The target was a bacterial AP endonuclease, with the sequence: MVSYCMPRARIPLLVNVPYPSVRSNIERMMALEVGVEVFVSNNLIDEIDLDEAKRVGQELRGRAIPCTLHAPYMDLSPGGVDRKVVEISRDRLKRAIEIANLMEARGIVCHPGYDRWRFGGHEQLWLDNSVETWGQVLKEADKGLLVMVENIFEEEPATLLSLLGHFKDRLWYCFDSGHFNLFSKLPVEEWLVPLKDHLREFHLHDNHGRSDEHLPIGRGSFPFRELRQFLQRLPDIVCVAEIANEEMVIDAIKSARAYLT

The starting binder was a nanobody (VHH), numbered sequentially along its chain: QVQLQESGGGLVQAGGSLRLSCAASGNISSNSLMGWYRQAPGKEREFVASILYDGDAFYADSVKGRFTISRDNAKNTVYLQMNSLKPEDTAVYYCAVFQPRGRRRWDYDTYWGQGTQVTVSS

The predicted pose of the binder on its target:
């Protein structure tokens, strides 16, 4: 037995790319050996040609490029109290899922719409409204599509765990390291252990705990060493190197690949 | 694990044809994607063609209409028929197999062959 064994997990590494830029970056993705998390923004979602989206998905598939989506989130409130805002949020999420289905993506990452300023002291209201939303939205997902919620402003895992518990094997979790570094009141282990069976994706980026800087791994204060030990035990996950801008793409990919190997 | 053995490379004059073969050993999933890539001296490796288990094929624009990919699932072998060859097709051609690792076909382990030289003289 070797006295020291490096982990041999081959976790797919993806980078975020806006939908309009995906096709023109296919050769670059292949050269860098990365997949793509396709961002479908609020201002583009109604203008995406569904036949084109299907074709883009086929191009990615033919080149073995892993693909996930990121749903629009700006101004949306899936667990909100205003019925018109909730209706719009449901429509946007359903359309994003339709695009994910057509692209044959692995999964789609969605914002849960919780924050303490709006819903502190009213967590049950947010949860009840969210359960209704996700109950409708998940019906649109093709079998096998991983619909995931991502931590954004949550200070503890209980908020999302409550929602996930309503949708056994239907709703999954994406851990965002940068958001965690800004808002968590718990160590990373205490955060992740309750959520471990729901984890299917990681958004990896760093910051100094003051703003959402989207730095390459290791350039801020997030405890990546502690996260790595947890990652090594998880099957069936992907990691997205979240990039602040094009100038940092190569650096972010190198940092993430070194971290994951 | 999957091991790949390419054959069929060689020297050919422009306008000629070659047929490449790649036999894969080991377990090949019904969700596997098999394909060909090439690398010319001083250039990045580039996609040539790939084919899904069900026969759906994908081609780089530079080879459409001239190259045909096919696979024999019983033999775990992929073929590349290269017609109307040009000097620009000169490269080392690599067989690739993308084998699903998780429950979805997007989580691939990638296996590469040793490469076979194709040289197209003018």
């Amino acid at each position: 037995m070797v006295s020291y064994c490096m982990p041999r997990a081959r976790i797919p590494l993806l980078v975020n790319v806006p939908y309009p830029s995906v096709r023109s970056n296919i050769e670059r993705m292949m050269a860098l050996e990365v997949g793509v998390e396709v961002f479908v923004s609020n201002n583009l979602i109604d203008e995406i040609d569904l036949d084109e989206a299907k074709r883009v998905g086929q191009e990615l598939r033919g080149r073995a490029i892993p693909c996930t989506l990121h749903a629009p989130y700006m101004d949306l409130s899936p667990g909100g109290v205003d019925r018109k805002v909730v209706e719009i949020s449901r429509d946007r999420l359903k359309r994003a899922i339709e695009i994910a289905n057509l692209m044959e993506a692995r999964g789609i990452v969605c914002h849960p719409g919780y924050d303490r300023w709006r819903f502190g002291g009213h967590e049950q209201l947010w949860l009840d409204n969210s359960v209704e939303t996700w109950g409708q939205v998940l019906k649109e997902a093709d079998k096998g599509l991983l619909v995931m919620v991502e931590n954004i402003f949550e200070e503890e895992p209980a908020t999302l765990l409550s929602l996930l518990g309503h949708f056994k094997d239907r709703l999954w979790y994406c851990f965002d390291s940068g958001h965690f570094n800004l808002f968590s009141k718990l160590p990373v282990e205490e955060w992740l252990v309750p959520l471990k069976d729901h984890l299917r994706e990681f958004h990896l980026h760093d910051n100094h705990g003051r703003s959402d800087e989207h730095l390459p791994i290791g350039r801020g204060s997030f405890p990546f060493r502690e996260l790595r030990q947890f990652l090594q035990r998880l099957p069936d996950i992907v990691c997205v190197a979240e990039i602040a801008n094009e100038e940092m793409v190569i650096d972010a990919i190198k940092s993430a690949r070194a971290y994951l190997t | 694990q999957v091991q790949l053995q390419e054959s069929g490379g060689g020297l050919v004059q422009a306008g000629g044809s070659l047929r490449l073969s790649c036999a894969a050993s080991g377990n090949i999933s019904s969700n596997s994607l098999m394909g060909w890539y090439r690398q010319a001296p001083g250039k990045e490796r580039e996609f040539v063609a790939s084919i899904l288990y069900d026969g759906d094929a994908f081609y780089a624009d530079s080879v459409k209409g001239r190259f045909t990919i096919s696979r024999d699932n019983a033999k775990n072998t992929v073929y590349l028929q290269m017609n109307s060859l040009k000097p620009e097709d000169t490269a080392v051609y690599y067989c690739a197999v993308f084998q699903p690792r998780g429950r979805r076909r997007w989580d691939y382990d990638t296996y590469w062959g040793q490469g076979t030289q194709v040289t197209v003289s003018s």

The starting site comprised the target's helical residues M30, Q58, R61, G62 and R63, together with loop residues A64, P66, E104, R106 and D236. The binder's CDR1, CDR2 and framework residues Y37 and F47 lay mainly against the helices, while CDR3 reached the loops. All structures and binding changes described here were predicted by computation, not measured.

## Variant 1: positions 104 and 105

R104->H/R105->K altered two CDR3 arginines. Binder R104 had no steady contact, whereas R105 lay against target R61 and formed a salt bridge with target E104. The variant was predicted to bind more weakly than the starting design. It had no reliable pose, so the contacts could not explain the loss.

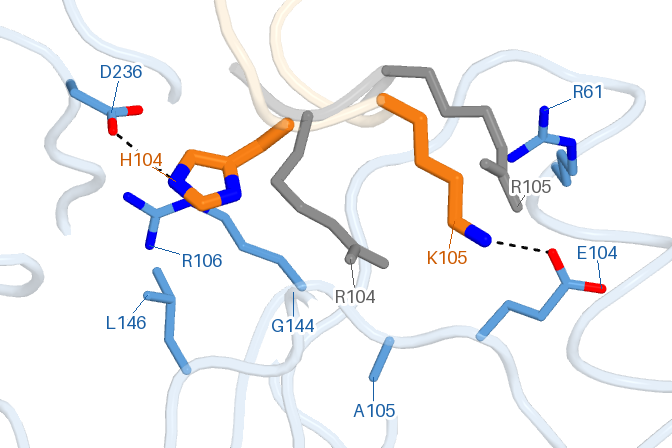
R104->H/R105->K near target R61, E104 and D236, with old side chains in gray, new ones in orange and target residues in blue. These views use one predicted model apiece and draw its polar contacts as dashes; the text goes by what most predictions agree on, which may be fewer bonds.

## Variant 2: positions 52 and 109

In L52->V/D109->Q, the original CDR2 leucine rested on target R61, and the CDR3 aspartate had no stable partner. The substitutions left the predicted hold looser than that of the starting design. No dependable placement emerged, leaving the cause open.

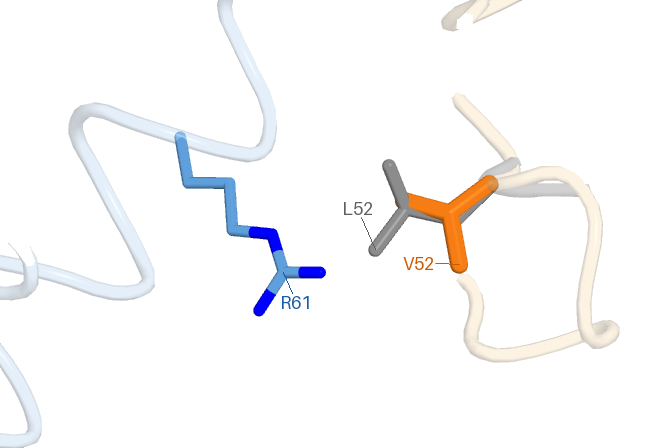
L52->V beside target R61, with the variant laid onto the earlier pose.

## Variant 3: positions 52 and 98

L52->F/F98->H replaced the leucine on target R61 and the CDR3 phenylalanine on target A64. This binder was predicted to grip far better and became the running best. Both new residues kept their predecessors' partners, but the pose shifted: binder D56 gained a salt bridge with target R61, and binder Y37 left target M30. The new charge pair may have helped, although neither substitution could be credited alone.

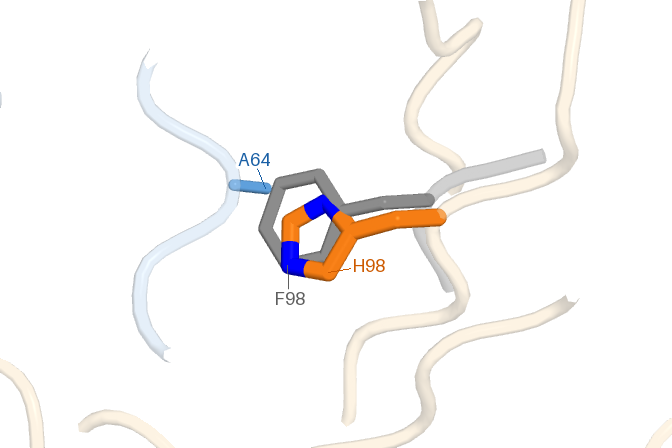
F98->H beside target A64.

## Variant 4: positions 58 and 104

F58->Y/R104->Y introduced two tyrosines. Binder F58 had covered target Q58 and G62, while binder R104 only grazed target K143 and G144. The variant was expected to attach far less firmly than the running best. Its pose was too uncertain to show why.

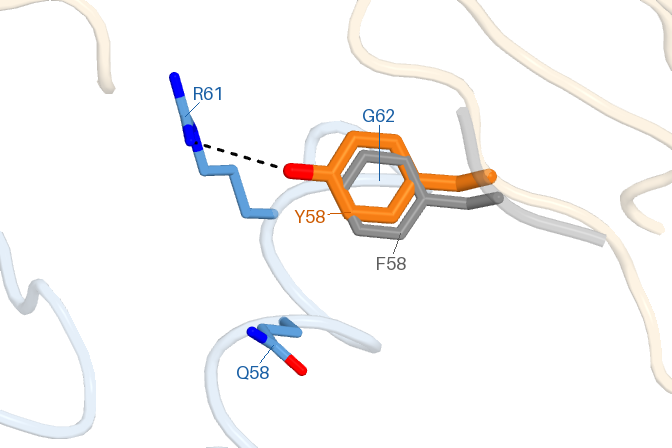
F58->Y beside target Q58, R61 and G62.

## Variant 5: positions 52, 58 and 104

F52->E/F58->Y/R104->Y combined the same tyrosines with a glutamate in place of the phenylalanine lying on target R61. This binder was predicted to bind more strongly and became the running best.

In a shifted pose, binder E52 took over the salt bridge to target R61 from D56, and Y37 returned to target M30. Binder Y58 covered target Q58, R61 and G62, while Y104 met target L146 and D236 and hydrogen-bonded to target R200. Only position 52 distinguished this variant from the previous one, so the glutamate made the difference in this background, plausibly by anchoring CDR2 to the arginine's positive charge.

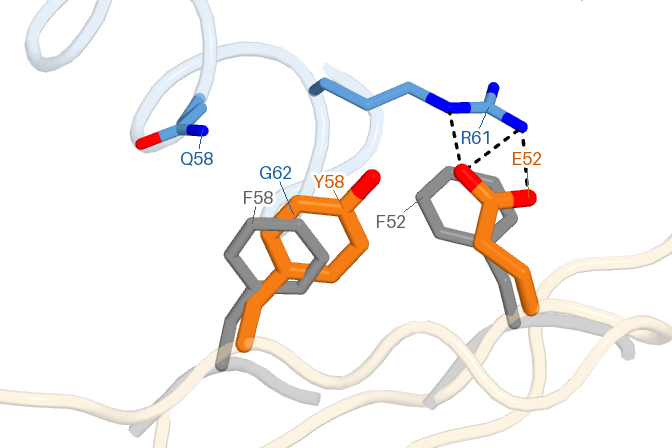
F52->E/F58->Y beside target Q58, R61 and G62.

## Variant 6: positions 52, 104 and 105

E52->L/Y104->R/R105->A replaced the glutamate paired with target R61, the tyrosine on target L146, R200 and D236, and the arginine touching target R61 and E104. The modelled hold became far looser. The binder adopted a different pose, with L52 on target I250, A105 on target N245 and R104 brushing target E246. Removing several anchors together probably cost it the original site.

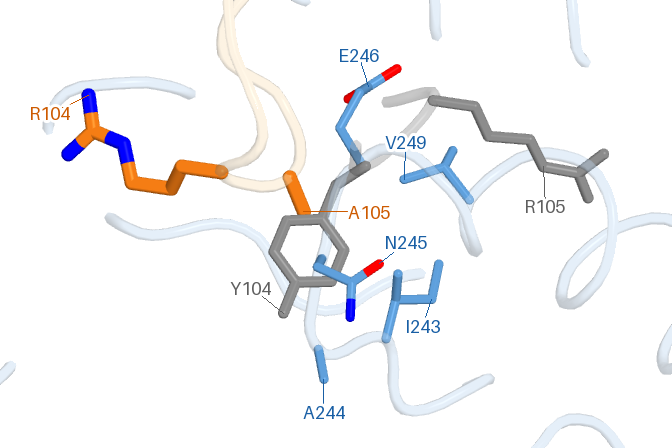
Y104->R/R105->A near target N245 and E246, with the old binder laid onto the new pose.

## Variant 7: positions 33 and 58

L33->Y/Y58->T enlarged the CDR1 leucine on target G62 and A64 and shortened the tyrosine spanning target Q58, R61 and G62. The predicted grip was far worse than that of the running best. No credible pose was obtained, so crowding at position 33 and lost coverage at position 58 remained conjectures.

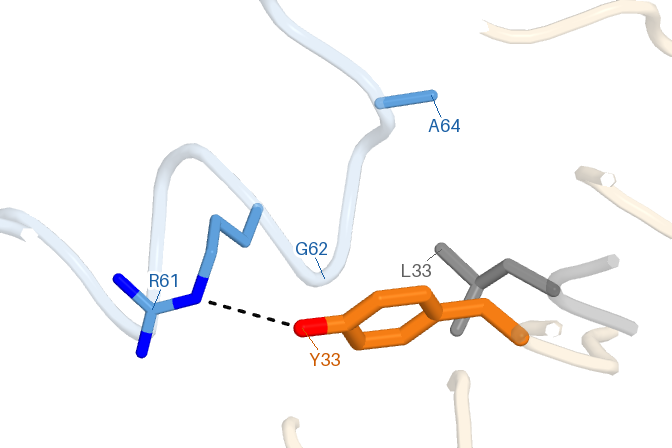
L33->Y beside target R61, G62 and A64.

## Variant 8: positions 101 and 105

R101->L/R105->N replaced an arginine hydrogen-bonded to the backbone of target R10 and another engaging target R61 and E104. The binder was expected to attach less firmly. Its L101 found no lasting partner, and N105 only skimmed target R61. The likely cost was the loss of polar contacts with nothing gained in exchange.

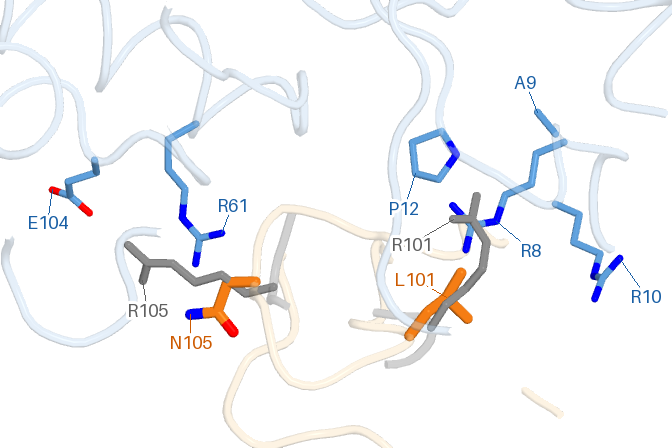
R101->L/R105->N near target R10, R61 and E104.

## Variant 9: positions 58, 105 and 107

Y58->F/R105->G/D107->E altered the tyrosine over target Q58, R61 and G62, the arginine bridging to target E104, and an aspartate that touched target P12 near the like-charged target D236. Predicted binding was weaker than for the running best.

The pose shifted, and binder F58 retained the tyrosine's partners. However, G105 made no steady contact, E107 hardly reached target P12, and binder W106 lost its hydrogen bond to the backbone of target E104. This pattern suggested that the cost lay in CDR3.

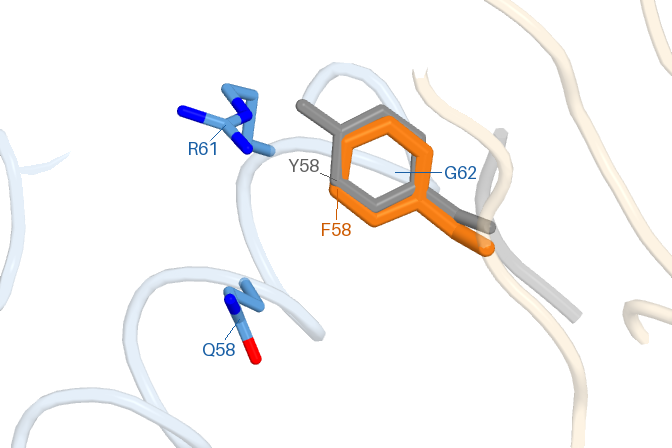
Y58->F beside target Q58, R61 and G62.

## Variant 10: positions 104 and 108

Y104->L/Y108->V replaced two CDR3 tyrosines. The first contacted target L146, R200 and D236, and the second hydrogen-bonded to target R61 and rested on target A64. The predicted hold stayed about as it was, and the running best was retained.

Binder L104 kept only target D236, V108 had no stable contact, and W106 gained packing on target P66. Either the tyrosines contributed little in this pose or the new packing offset their loss.

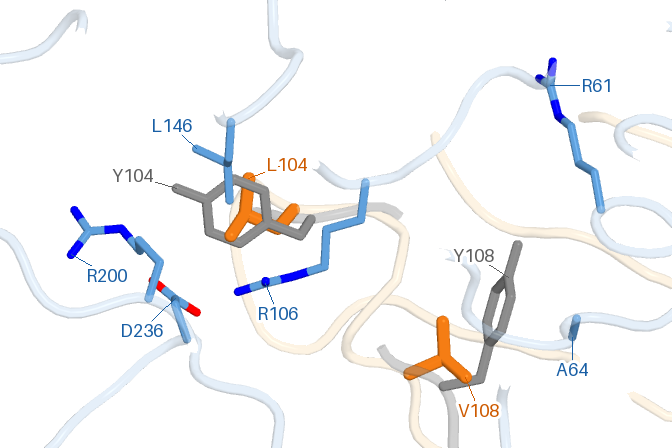
Y104->L/Y108->V near target R61, A64, L146, R200 and D236.

## Variant 11: positions 33, 58 and 106

L33->V/Y58->T/W106->Y reduced three side chains: the leucine on target G62 and A64, the tyrosine on target Q58, R61 and G62, and the tryptophan along target E104, A105 and R106. This binder was predicted to grip worse.

In a shifted pose, V33 touched only target G62, T58 only target E59, and Y106 only target R106. Binder S50 gained packing on target G62, but F47 lost it, and R101 no longer bonded to target R10. The smaller residues probably covered the surface less completely.

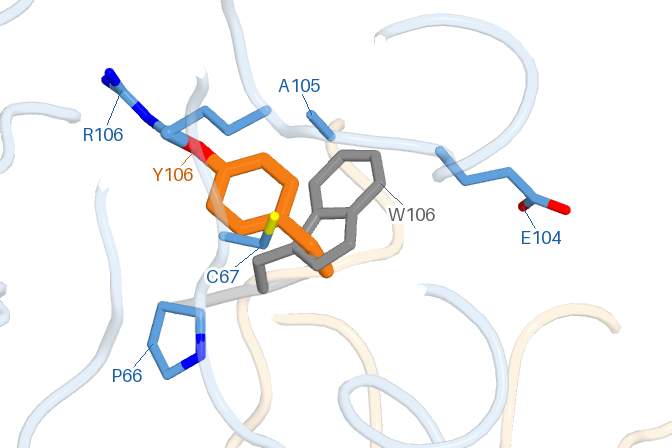
W106->Y beside target P66, E104, A105 and R106.

## Variant 12: positions 105 and 107

R105->S/D107->A removed two charges from CDR3. The arginine had paired with target E104 but lay close to the positive target R61, and the aspartate had touched target P12 near the negative target D236. The variant was expected to attach more firmly and became the running best.

The pose shifted, and binder S105 hydrogen-bonded to target D236 through both backbone and side chain, while A107 remained on target P12. Binder Y104 now nestled between target residues 9–12 and D236–I237, R101 packed against target R10, and R103 bonded to the backbone of target Q232. These gains apparently outweighed the loss of contacts with target M30 and E104. Relief of like-charge repulsion may have let CDR3 settle, but the two substitutions were not tested separately.

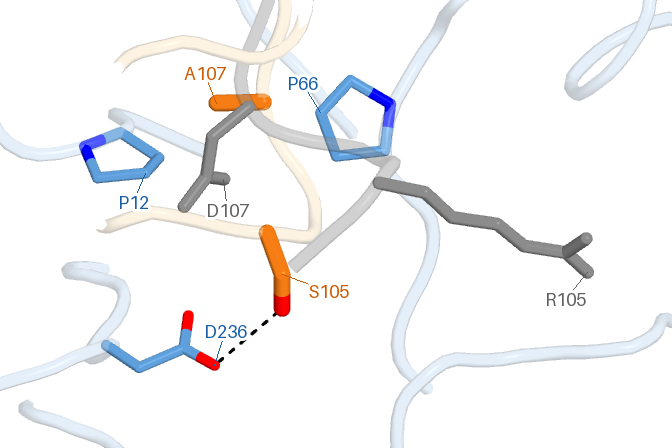
R105->S/D107->A near target P12, P66 and D236, with the old binder laid onto the new pose.

## Variant 13: positions 104, 106 and 107

Y104->V/W106->A/A107->F changed the tyrosine between the two target loops, the tryptophan on target A105 and R106, and the alanine on target P12. Binding was predicted to be far weaker than for the running best.

Binder F107 spread across target P12, L14, P66, R106 and V238. However, V104 reached only target R106 and D236, A106 made glancing contacts, and R103 lost its bonds to the backbone of target Q232 and L234. The new ring seemingly could not replace the two removed, and may itself have displaced the loop.

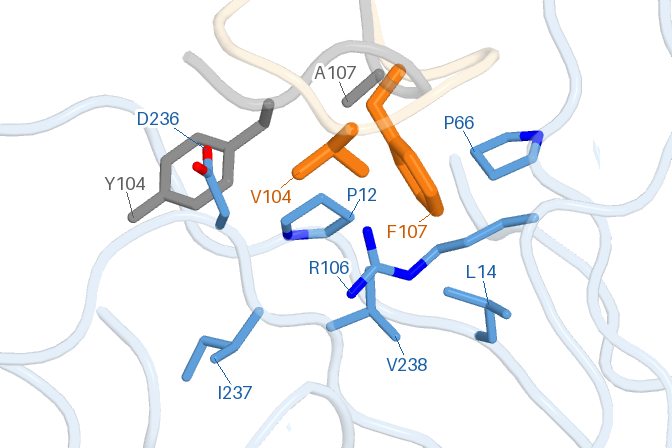
Y104->V/A107->F near target P12, L14, P66, R106 and D236, with the old binder laid onto the new pose.

## Variant 14: positions 58 and 101

Y58->N/R101->V replaced the ring over target Q58, R61 and G62 and the arginine that packed against and hydrogen-bonded to target R10. The computed hold was far looser.

Binder N58 kept only target G62, and V101 had no steady partner. As the pose shifted, F47 regained target M30, but R103 left target Q232, L234 and P235. Weakening both the CDR2 and CDR3 patches probably explained the size of the loss.

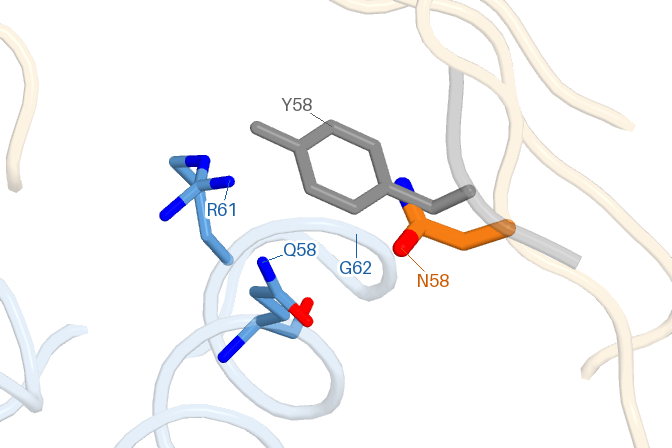
Y58->N beside target Q58, R61 and G62.

## Variant 15: positions 101 and 104

R101->N/Y104->H altered the arginine on target R10 and the tyrosine between target residues 9–12 and D236–I237. The modelled grip was worse than that of the running best.

Binder N101 preserved the bond to the backbone of target R10 but not the packing. H104 stayed between the loops and added hydrogen bonds to the backbone of target D236 and I237, while R103 gained a backbone bond to target D236 and left P235. The contacts did not clearly explain the loss, though the added bonds may not have repaid the reduced packing.

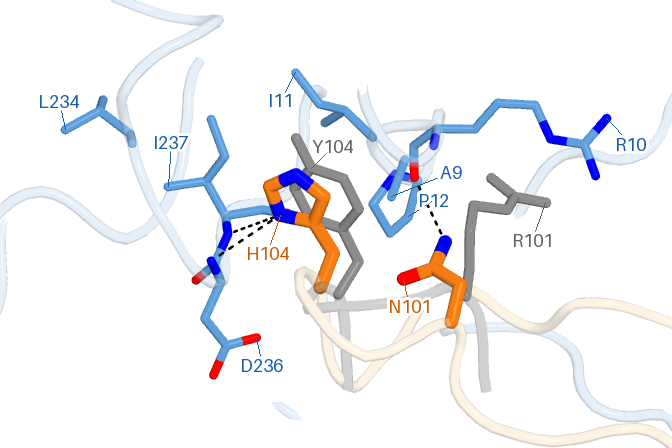
R101->N/Y104->H near target A9–P12, D236 and I237.

## Variant 16: positions 58, 104 and 105

Y58->Q/Y104->V/S105->N replaced the tyrosine on target Q58, R61 and G62, the tyrosine between the loops, and the serine bonded to target D236. The binder was expected to attach less firmly.

In a shifted pose, binder Q58 hydrogen-bonded to target Q58 and R63. V104 moved onto target R61, N105 bonded to target R61 and E104, and R101 stopped packing on target R10. CDR3 had thus withdrawn from much of the loop patch, and its new contacts were presumably poorer replacements.

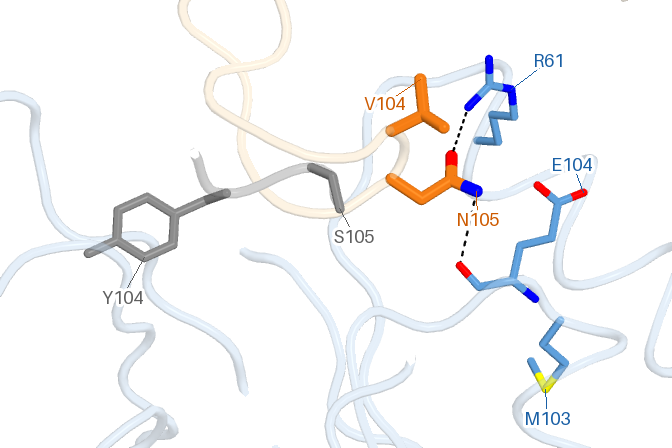
Y104->V/S105->N near target R61, M103 and E104, with the old binder laid onto the new pose.

## The final design and the target's preferences

Variant 12 was the best overall, with a confidently modelled interface and far stronger predicted binding than the start. It carried L52->E/F58->Y/F98->H/R104->Y/R105->S/D107->A, giving the sequence: QVQLQESGGGLVQAGGSLRLSCAASGNISSNSLMGWYRQAPGKEREFVASIEYDGDAYYADSVKGRFTISRDNAKNTVYLQMNSLKPEDTAVYYCAVHQPRGRYSWAYDTYWGQGTQVTVSS

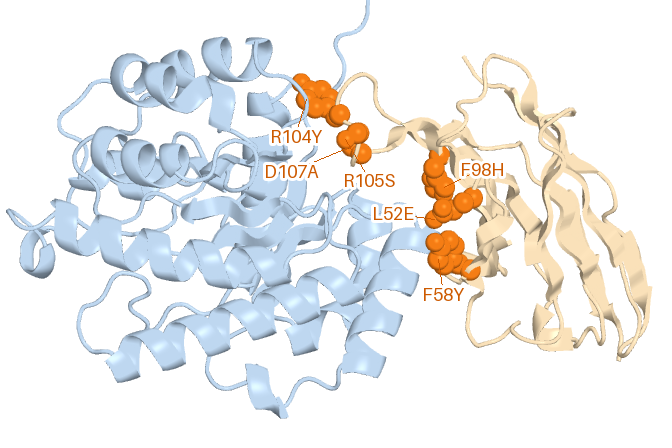
The final complex, with the target in pale blue, the binder in pale orange and side chains differing from the start as orange spheres.

The predictions favored a binder spanning two patches. At the helical patch, they favored an acidic residue at binder position 52 to pair with target R61, and an aromatic ring at 58 over target Q58–G62, where glycine leaves room for close packing. Binder L33, F47, S50 and H98 completed the cover of target G62–A64.

At the loop patch, they favored a long side chain at binder position 101 along target R10, which also paired with binder D109, and R103 against the backbone of target Q232 and L234. Tyrosine suited position 104 once it lay between the loops, and tryptophan suited 106, on target A105 and R106. Small, uncharged residues were preferred together at 105 and 107: a serine to bond with target D236 and an alanine to rest on target P12.

Although most substitutions were tested only in combination, the predictions argued against losing the ring at binder position 58, shrinking 101 or 106, and keeping like charges near target R61 and D236. They also disfavored giving up broad packing merely to add hydrogen bonds.